# Mutating a minibinder against phosphatase NudJ

Our target was the phosphatase NudJ from Pasteurellaceae.

Target sequence: MFKPNVTMACVVHCKGKFLFVEEIEYGKRTLNQPAGHLEQGETLLEGASRELFEETGIRAEMASLVKIYQWQAPQTQTEYLRFLFAVELEEWLEPNPQDADITQALWLSEAEFQHYIQQEGQCERSPLVVQSLKDYLSGERYPLSLLNAFEWKQSEANNAAI

Starting binder sequence: VEIEIKDDGDSERLEAALDEFRRNRGELIRLRFRGVSDRVAYRHFKLIRRRFGAEARALQKKYMPKVRAGEMTMEQAVRRALEEVLRQ

Here is the predicted structure of the unmutated complex.
């Protein structure tokens, strides 16, 4: 049975800077938005907040949905649905990554991000990192009510005809 | 079934075995790490978490302090966590 990987990511913005997380992949320092896989039993919003905290130490609510991407990683042929959210902060919070894979978290302007990914041995984690920032900056936003974490209780399922 | 992990590329067998276990409630899965770094072993917690959610996260919280204190290896923590989630 085919089951695509579901991931959540967020563009975390404060006063013209964006929060990125750095990981070492294939010998390179790579940047991504705070992001990770949906885990069994959680909603998309719960997973987004969990990954934000795990990778940056920041507890914040998603403000809106920016975009949903369907894509395939060419190296592994793995297929993904990426749910991209926006987080709007009033103050720069000091990051404190909890995940052992994160080497640091960085507040970067768009120009600083572009400079980082142009350095030797440094790049974005995937083309979606650049695209995610572009889509955020375009101003496109959708309300979180687009996402319904519907609960079908066991008592209702026992009476269902489907 | 016994799954040997030598590097990050060996994760596909574990993922397939976890998917099969959930369908069939079948064979226990045993992990064997061979010459891998703590980073490679740690990433297998994430694979287990995808399938077992909060239960696996709680086990990670239980064992990671012991790993940091040198009371168990990362490999031992991952293996024990898998054994516990599969028995529930």
């Amino acid at each position: 049975m085919f089951k695509p990987n579901v991931t959540m990511a967020c563009v975390v913005h404060c006063k013209g800077k964006f929060l990125f997380v750095e990981e070492i992949e294939y010998g390179k320092r790579t940047l991504n938005q705070p992001a990770g896989h949906l885990e069994q039993g959680e909603t998309l919003l719960e997973g987004a907040s969990r990954e934000l905290f795990e990778e940056t130490g920041i507890r914040a609510e998603m403000a809106s949905l920016v975009k949903i991407y369907q894509w395939q990683a060419p190296q592994t042929q793995t297929e993904y649905l990426r749910f991209l959210f926006a987080v709007e902060l009033e103050e720069w919070l000091e990051p404190n990554p909890q995940d052992a894979d994160i080497t640091q978290a960085l507040w970067l302007s768009e120009a600083e991000f572009q400079h980082y990914i142009q350095q030797e041995g440094q790049c974005e984690r995937s083309p979606l990192v650049v695209q995610s920032l572009k889509d955020y900056l375009s101003g496109e936003r959708y309300p979180l009510s687009l996402l319904n974490a519907f609960e079908w209780k066991q008592s209702e399922a026992n009476n269902a005809a489907i | 079934v016994e799954i040997e992990i030598k590097d990050d590329g060996d994760s596909e067998r574990l993922e397939a075995a976890l998917d099969e276990f959930r369908r069939n409630r079948g064979e226990l899965i045993r992990l064997r790490f061979r010459g891998v770094s703590d980073r490679v072993a740690y990433r297998h917690f994430k694979l287990i978490r995808r399938r077992f959610g909060a239960e696996a996260r709680a086990l990670q919280k239980k064992y990671m302090p012991k790993v940091r204190a040198g009371e168990m290896t990362m490999e031992q923590a991952v293996r024990r966590a898998l054994e516990e989630v599969l028995r529930q």

All the structures and outcomes here came from computation, and none was measured at the bench.

## 1. Arg50Lys

We began with Arg50Lys, which gave a large predicted loss against the starting design, our first reference. In the binder's second helix, Arg50 had rested against target His37 and made a backbone-to-backbone hydrogen bond with Gln40. With lysine, the binder could not be placed reliably. The charge was unchanged, so arginine's reach or flat guanidinium group probably mattered.

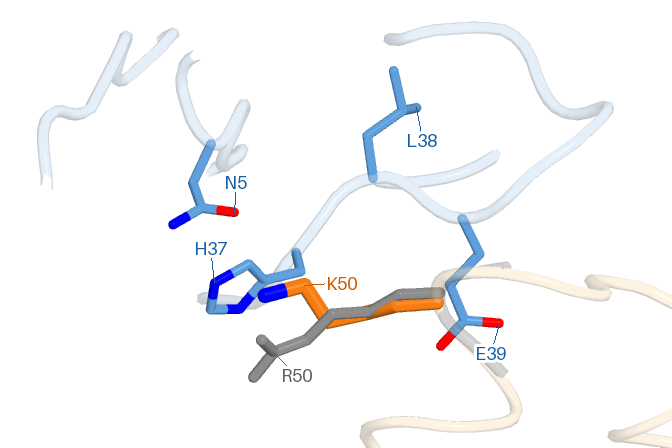
Arg50Lys overlaid on the reference pose near target Asn5, His37 and Glu39, with the old side chain gray, the new one orange and target residues blue. In every panel, a dashed line is a polar contact in that particular model; a bond that most other predictions lack is treated as absent in the text.

## 2. Arg43Asn/Lys46Tyr/Arg51Glu

Arg43Asn/Lys46Tyr/Arg51Glu came out far behind in the prediction. On the same helix, Arg43 had formed salt bridges with target Glu25 and Asp101, and Lys46 with Asp99 and Asp101, while Arg51 only grazed Gln40. No dependable pose remained. Stripping positive charge from an acidic interface was a plausible cause, though we could not single out one mutation.

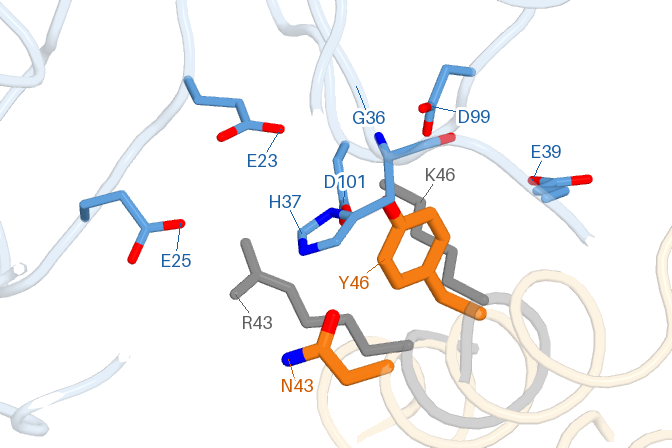
Arg43Asn and Lys46Tyr overlaid on the reference pose near target Glu25, Asp99 and Asp101.

## 3. Lys46Arg

The calculation strongly disfavored Lys46Arg. Notice that the charge was again preserved, yet the binding mode became uncertain. Lysine's compact ammonium group may have suited target Asp99 and Asp101 better than a broad guanidinium.

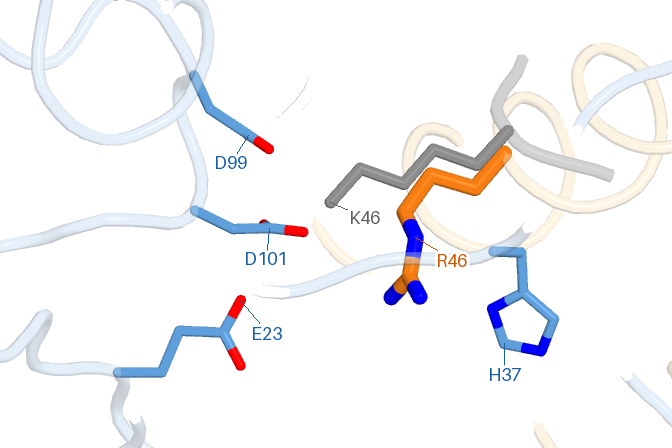
Lys46Arg overlaid on the reference pose beside target Asp99 and Asp101.

## 4. Arg39Lys

Arg39Lys brought a predicted gain and became the reference. At this site on the second helix, lysine kept arginine's hydrogen bond to the backbone of target Ile24 and added a salt bridge with Asp101, which binder Arg43 gave up. Perhaps the shorter side chain was a better-placed partner for that aspartate.

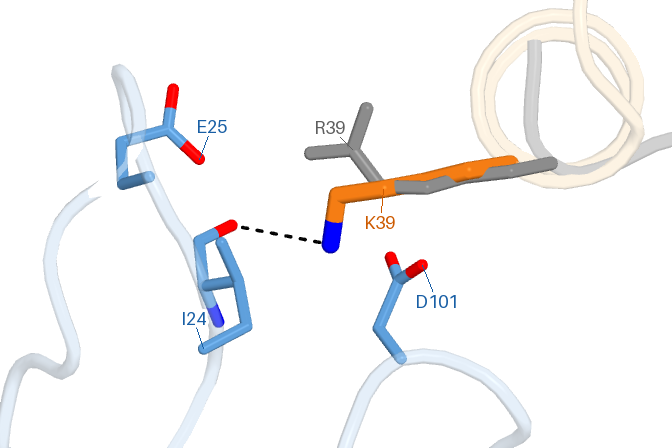
Arg39Lys with target Ile24, Glu25 and Asp101.

## 5. Lys6Arg/Asp38Asn/His44Tyr

With Lys6Arg/Asp38Asn/His44Tyr, we saw a large predicted loss. Binder position 6 lay in a loop, and 38 and 44 in the second helix. None touched the target consistently before or after, so the contacts offered no explanation.

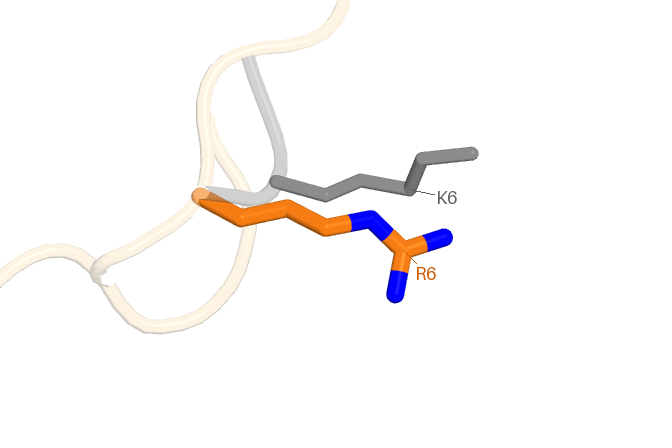
Lys6Arg, with no target residue near enough to draw.

## 6. Tyr42Arg

Tyr42Arg fell far behind the reference in the prediction. From the second helix, the tyrosine had hydrogen-bonded to target Asp99 and lain along the loop from Asp99 to Asp101. Arginine might seem a natural partner for those acids, but this variant had no trustworthy pose. In this background, the ring's packing may have been hard to replace.

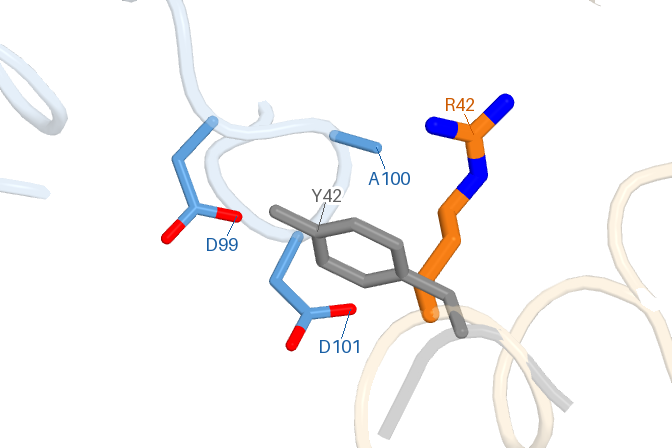
Tyr42Arg overlaid on the reference pose beside target Asp99, Ala100 and Asp101.

## 7. Lys39Tyr

Lys39Tyr was heavily disfavored by the calculation. The lysine's hydrogen bond to target Ile24 and its salt bridge with Asp101 disappeared, and the tyrosine merely brushed that aspartate. This suggested a need for a flexible, positive side chain.

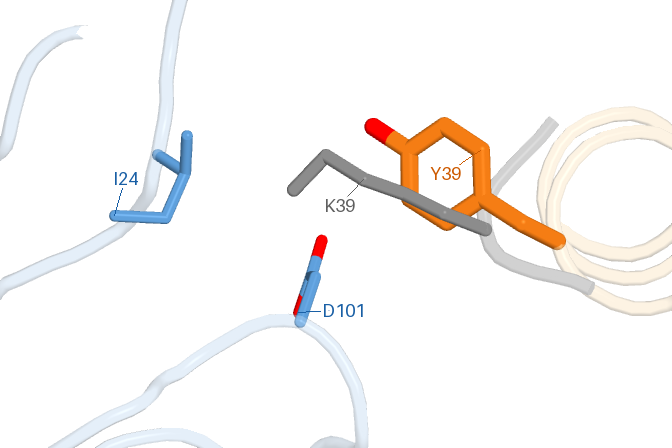
Lys39Tyr with target Ile24 and Asp101.

## 8. Arg57Ala

Arg57Ala produced a large predicted loss. From the binder's third helix, Arg57 had paired with target Glu39 and Glu42 and leaned against the target's own Arg50, despite their like charges. Alanine offered neither charge nor reach, which probably explained why no convincing complex emerged.

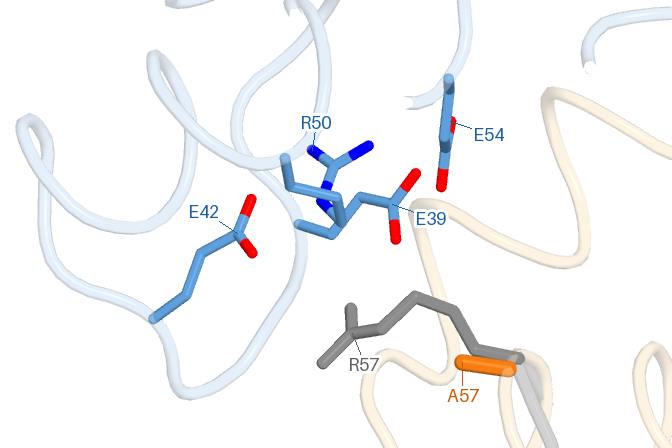
Arg57Ala overlaid on the reference pose near target Glu39, Glu42 and Arg50.

## 9. Lys46Arg/Arg49Lys/Phe52Trp

The prediction put Lys46Arg/Arg49Lys/Phe52Trp far behind, with no reliable pose. In the second helix, Arg49 had formed salt bridges with target Glu39 and Glu54, and Phe52 had only skimmed Gln40. Recall that Lys46Arg had been very costly alone, so we learned little about its companions.

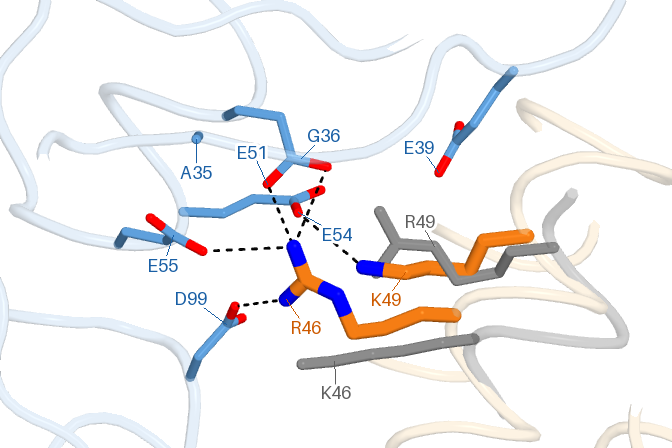
Lys46Arg and Arg49Lys with target Glu39, Glu54 and Asp99.

## 10. Gly53Leu

For Gly53Leu, the predicted loss was large. This glycine sat in the loop after the binder's second helix, lightly touching target Gln40, and leucine left the docking unresolved. A side chain here may have crowded the interface or strained a turn that needed glycine's freedom.

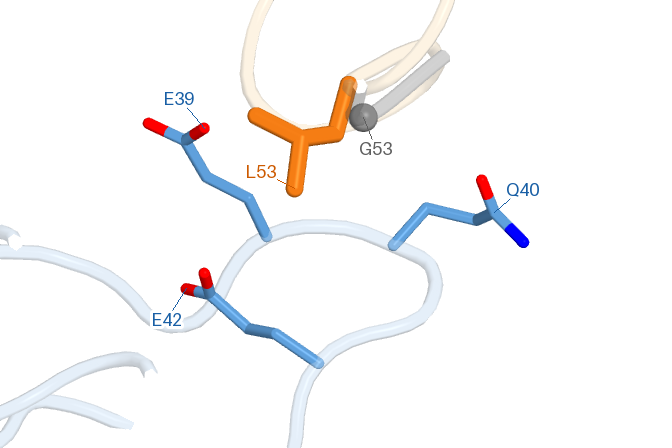
Gly53Leu overlaid on the reference pose near target Glu39, Gln40 and Glu42.

## 11. Arg51Tyr

Arg51Tyr came out ahead in the prediction and was carried forward as the reference. Like arginine, tyrosine made only glancing contact with target Gln40. Elsewhere, Asp19 in the binder's first helix gained a salt bridge with target Lys3, so the benefit may have been indirect.

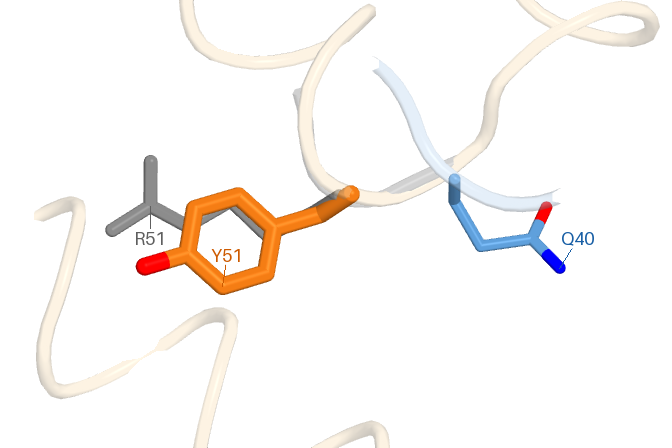
Arg51Tyr beside target Gln40.

## 12. Lys39Glu/Lys46Arg/Arg50Phe

Lys39Glu/Lys46Arg/Arg50Phe was strongly disfavored by the calculation, and its placement was uncertain. In the reference, Lys39 now reached target Glu23 as well as Asp101, and binder Arg50 also hydrogen-bonded to Asn5. Glutamate would probably be repelled by those acids, phenylalanine's ring could not make that bond, and Lys46Arg was present again. Any of these might have contributed.

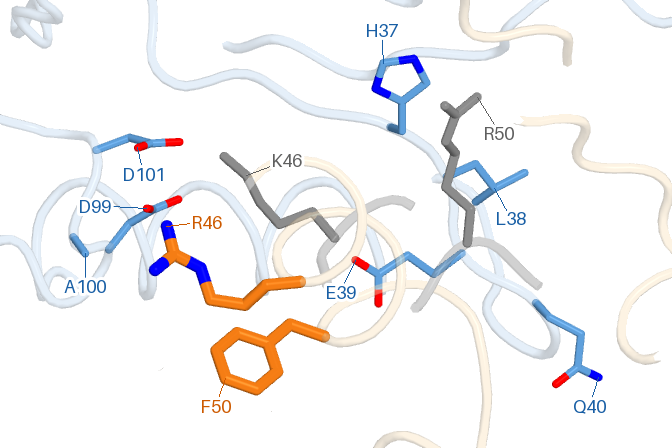
Lys46Arg and Arg50Phe overlaid on the reference pose near target His37, Gln40, Asp99 and Asp101.

## 13. Arg50Asn/Gly53Leu/Arg57Glu

Arg50Asn/Gly53Leu/Arg57Glu led to a large predicted loss, without a credible pose. It shortened the side chain that had met target Asn5 and His37, repeated the costly leucine, and put an acid where Arg57 had paired with target Glu39 and Glu42. Charge repulsion was plausible, but the effects could not be separated.

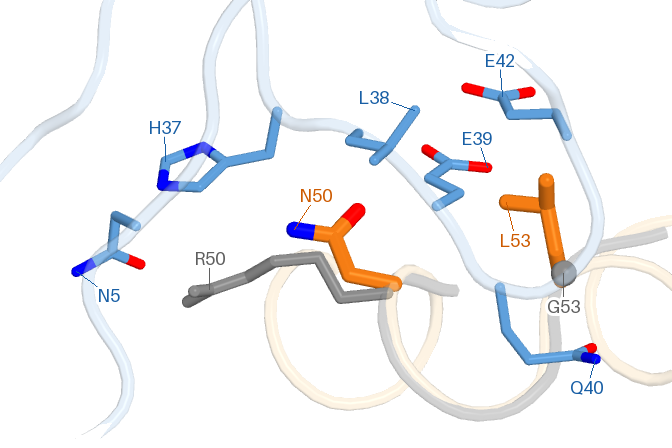
Arg50Asn and Gly53Leu overlaid on the reference pose near target Asn5, His37, Glu39 and Gln40.

## 14. Tyr42Arg

Tyr42Arg, now in the background containing Tyr51, came out behind in the prediction. This time we had a pose to read. Arginine kept contact with target Ala100 and formed a salt bridge with Asp101, but the tyrosine's hydrogen bond to Asp99 was gone. Binder Lys39 also lost target Asp101, and binder Arg43 lost Glu25, so the new pairing seemed to come at its neighbors' expense.

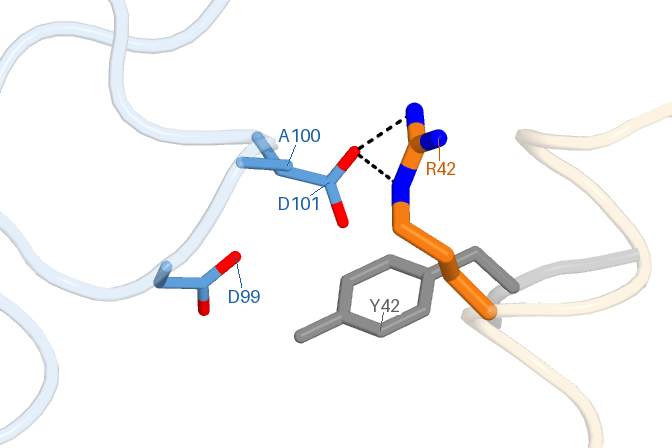
Tyr42Arg with target Asp99, Ala100 and Asp101.

## 15. Tyr42Arg/Ala81Gly/Leu86Gln

The calculation favored Tyr42Arg/Ala81Gly/Leu86Gln, which became the reference. Arg42 met target Ala100 and Asp101 just as before, but now binder Lys39 and Arg43 kept their salt bridges. Positions 81 and 86, in the fourth helix, had no lasting contact with the target. Since Tyr42Arg alone had been a loss, one or both distant mutations apparently tipped the balance, though the contacts did not show how.

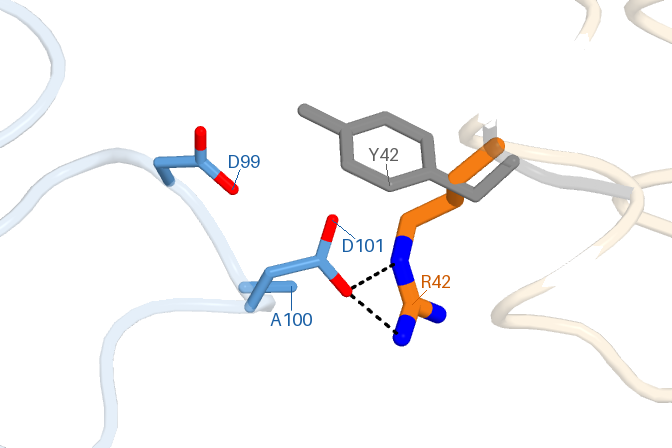
Tyr42Arg in the combined variant, beside target Asp99, Ala100 and Asp101.

## 16. Lys39Asn

Lys39Asn gave a predicted loss. Lysine had bridged target Glu23 and Asp101, whereas the short, neutral asparagine scarcely reached Asp101. Binder Arg43 also let go of target Glu25. Once more, position 39 appeared to need length and positive charge.

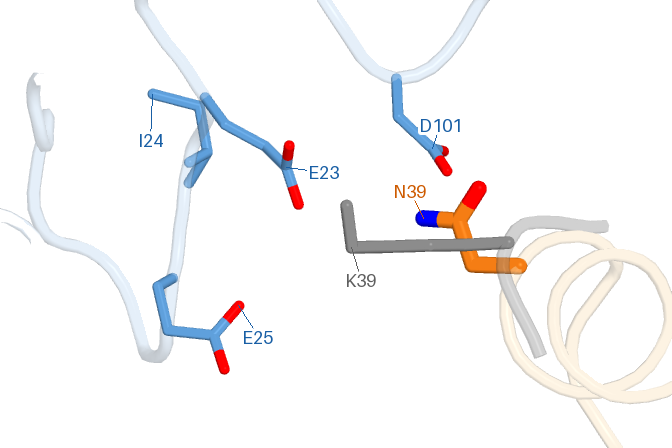
Lys39Asn with target Glu23, Glu25 and Asp101.

## 17. Arg22Lys

Arg22Lys left the prediction essentially unchanged, and the reference stayed. Arg22, in the binder's first helix, had rested on target Gln40, while lysine made no persistent contact. That packing seemed to contribute little.

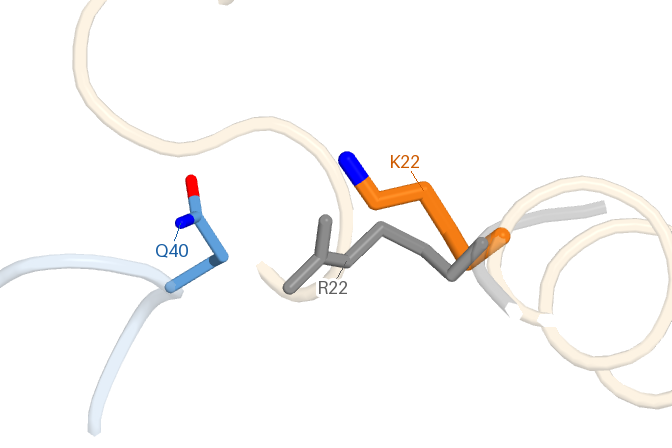
Arg22Lys near target Gln40.

## 18. Gly53His

Gly53His came out far behind in the prediction. Histidine packed against target Glu39 and hydrogen-bonded to it, and binder Lys39 regained its bond to the Ile24 backbone. However, Lys39 lost target Asp101, and binder Arg57 lost Glu42. As with leucine, added bulk in this loop may have disturbed the wider fit.

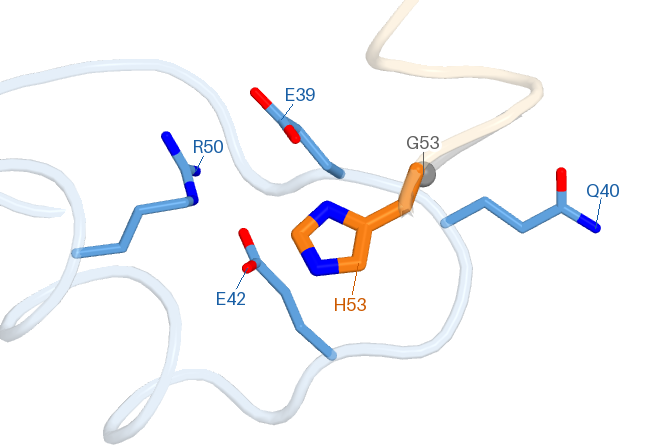
Gly53His with target Glu39, Gln40, Glu42 and Arg50.

So the best design was variant 15, which carried Arg39Lys/Tyr42Arg/Arg51Tyr/Ala81Gly/Leu86Gln. It came out far ahead of the starting design in the prediction, with a confidently modelled interface.

Final binder sequence: VEIEIKDDGDSERLEAALDEFRRNRGELIRLRFRGVSDKVARRHFKLIRRYFGAEARALQKKYMPKVRAGEMTMEQAVRRGLEEVQRQ

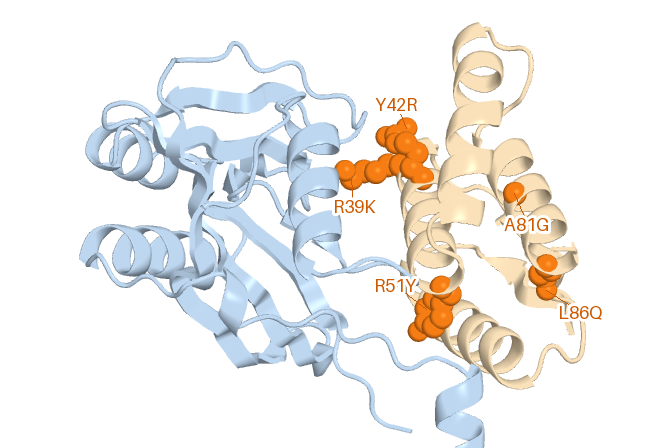
The final complex, with the target pale blue, the binder pale orange and side chains that differ from the start as orange spheres.

What, then, did this target want? The predictions favored positive side chains on the binder's second and third helices, each matched in shape to its site. Facing the target's acidic patch of Glu23, Glu25, Asp99 and Asp101, they preferred lysine at 39 and 46, with Arg43 alongside. Position 42 depended on context: arginine surpassed tyrosine only together with Gly81 and Gln86.

Farther along, the calculation favored keeping binder Arg50 against target Asn5, His37 and Gln40, and Arg57 against target Glu39 and Glu42. Binder Arg49 paired with target Glu39 and Glu54, although neither it nor Arg43 was mutated alone. At the edge, tyrosine was preferred at 51, and position 22 tolerated lysine.

The predictions argued against removing the central positive charges, replacing Gly53 with anything bulky, and treating lysine and arginine as interchangeable.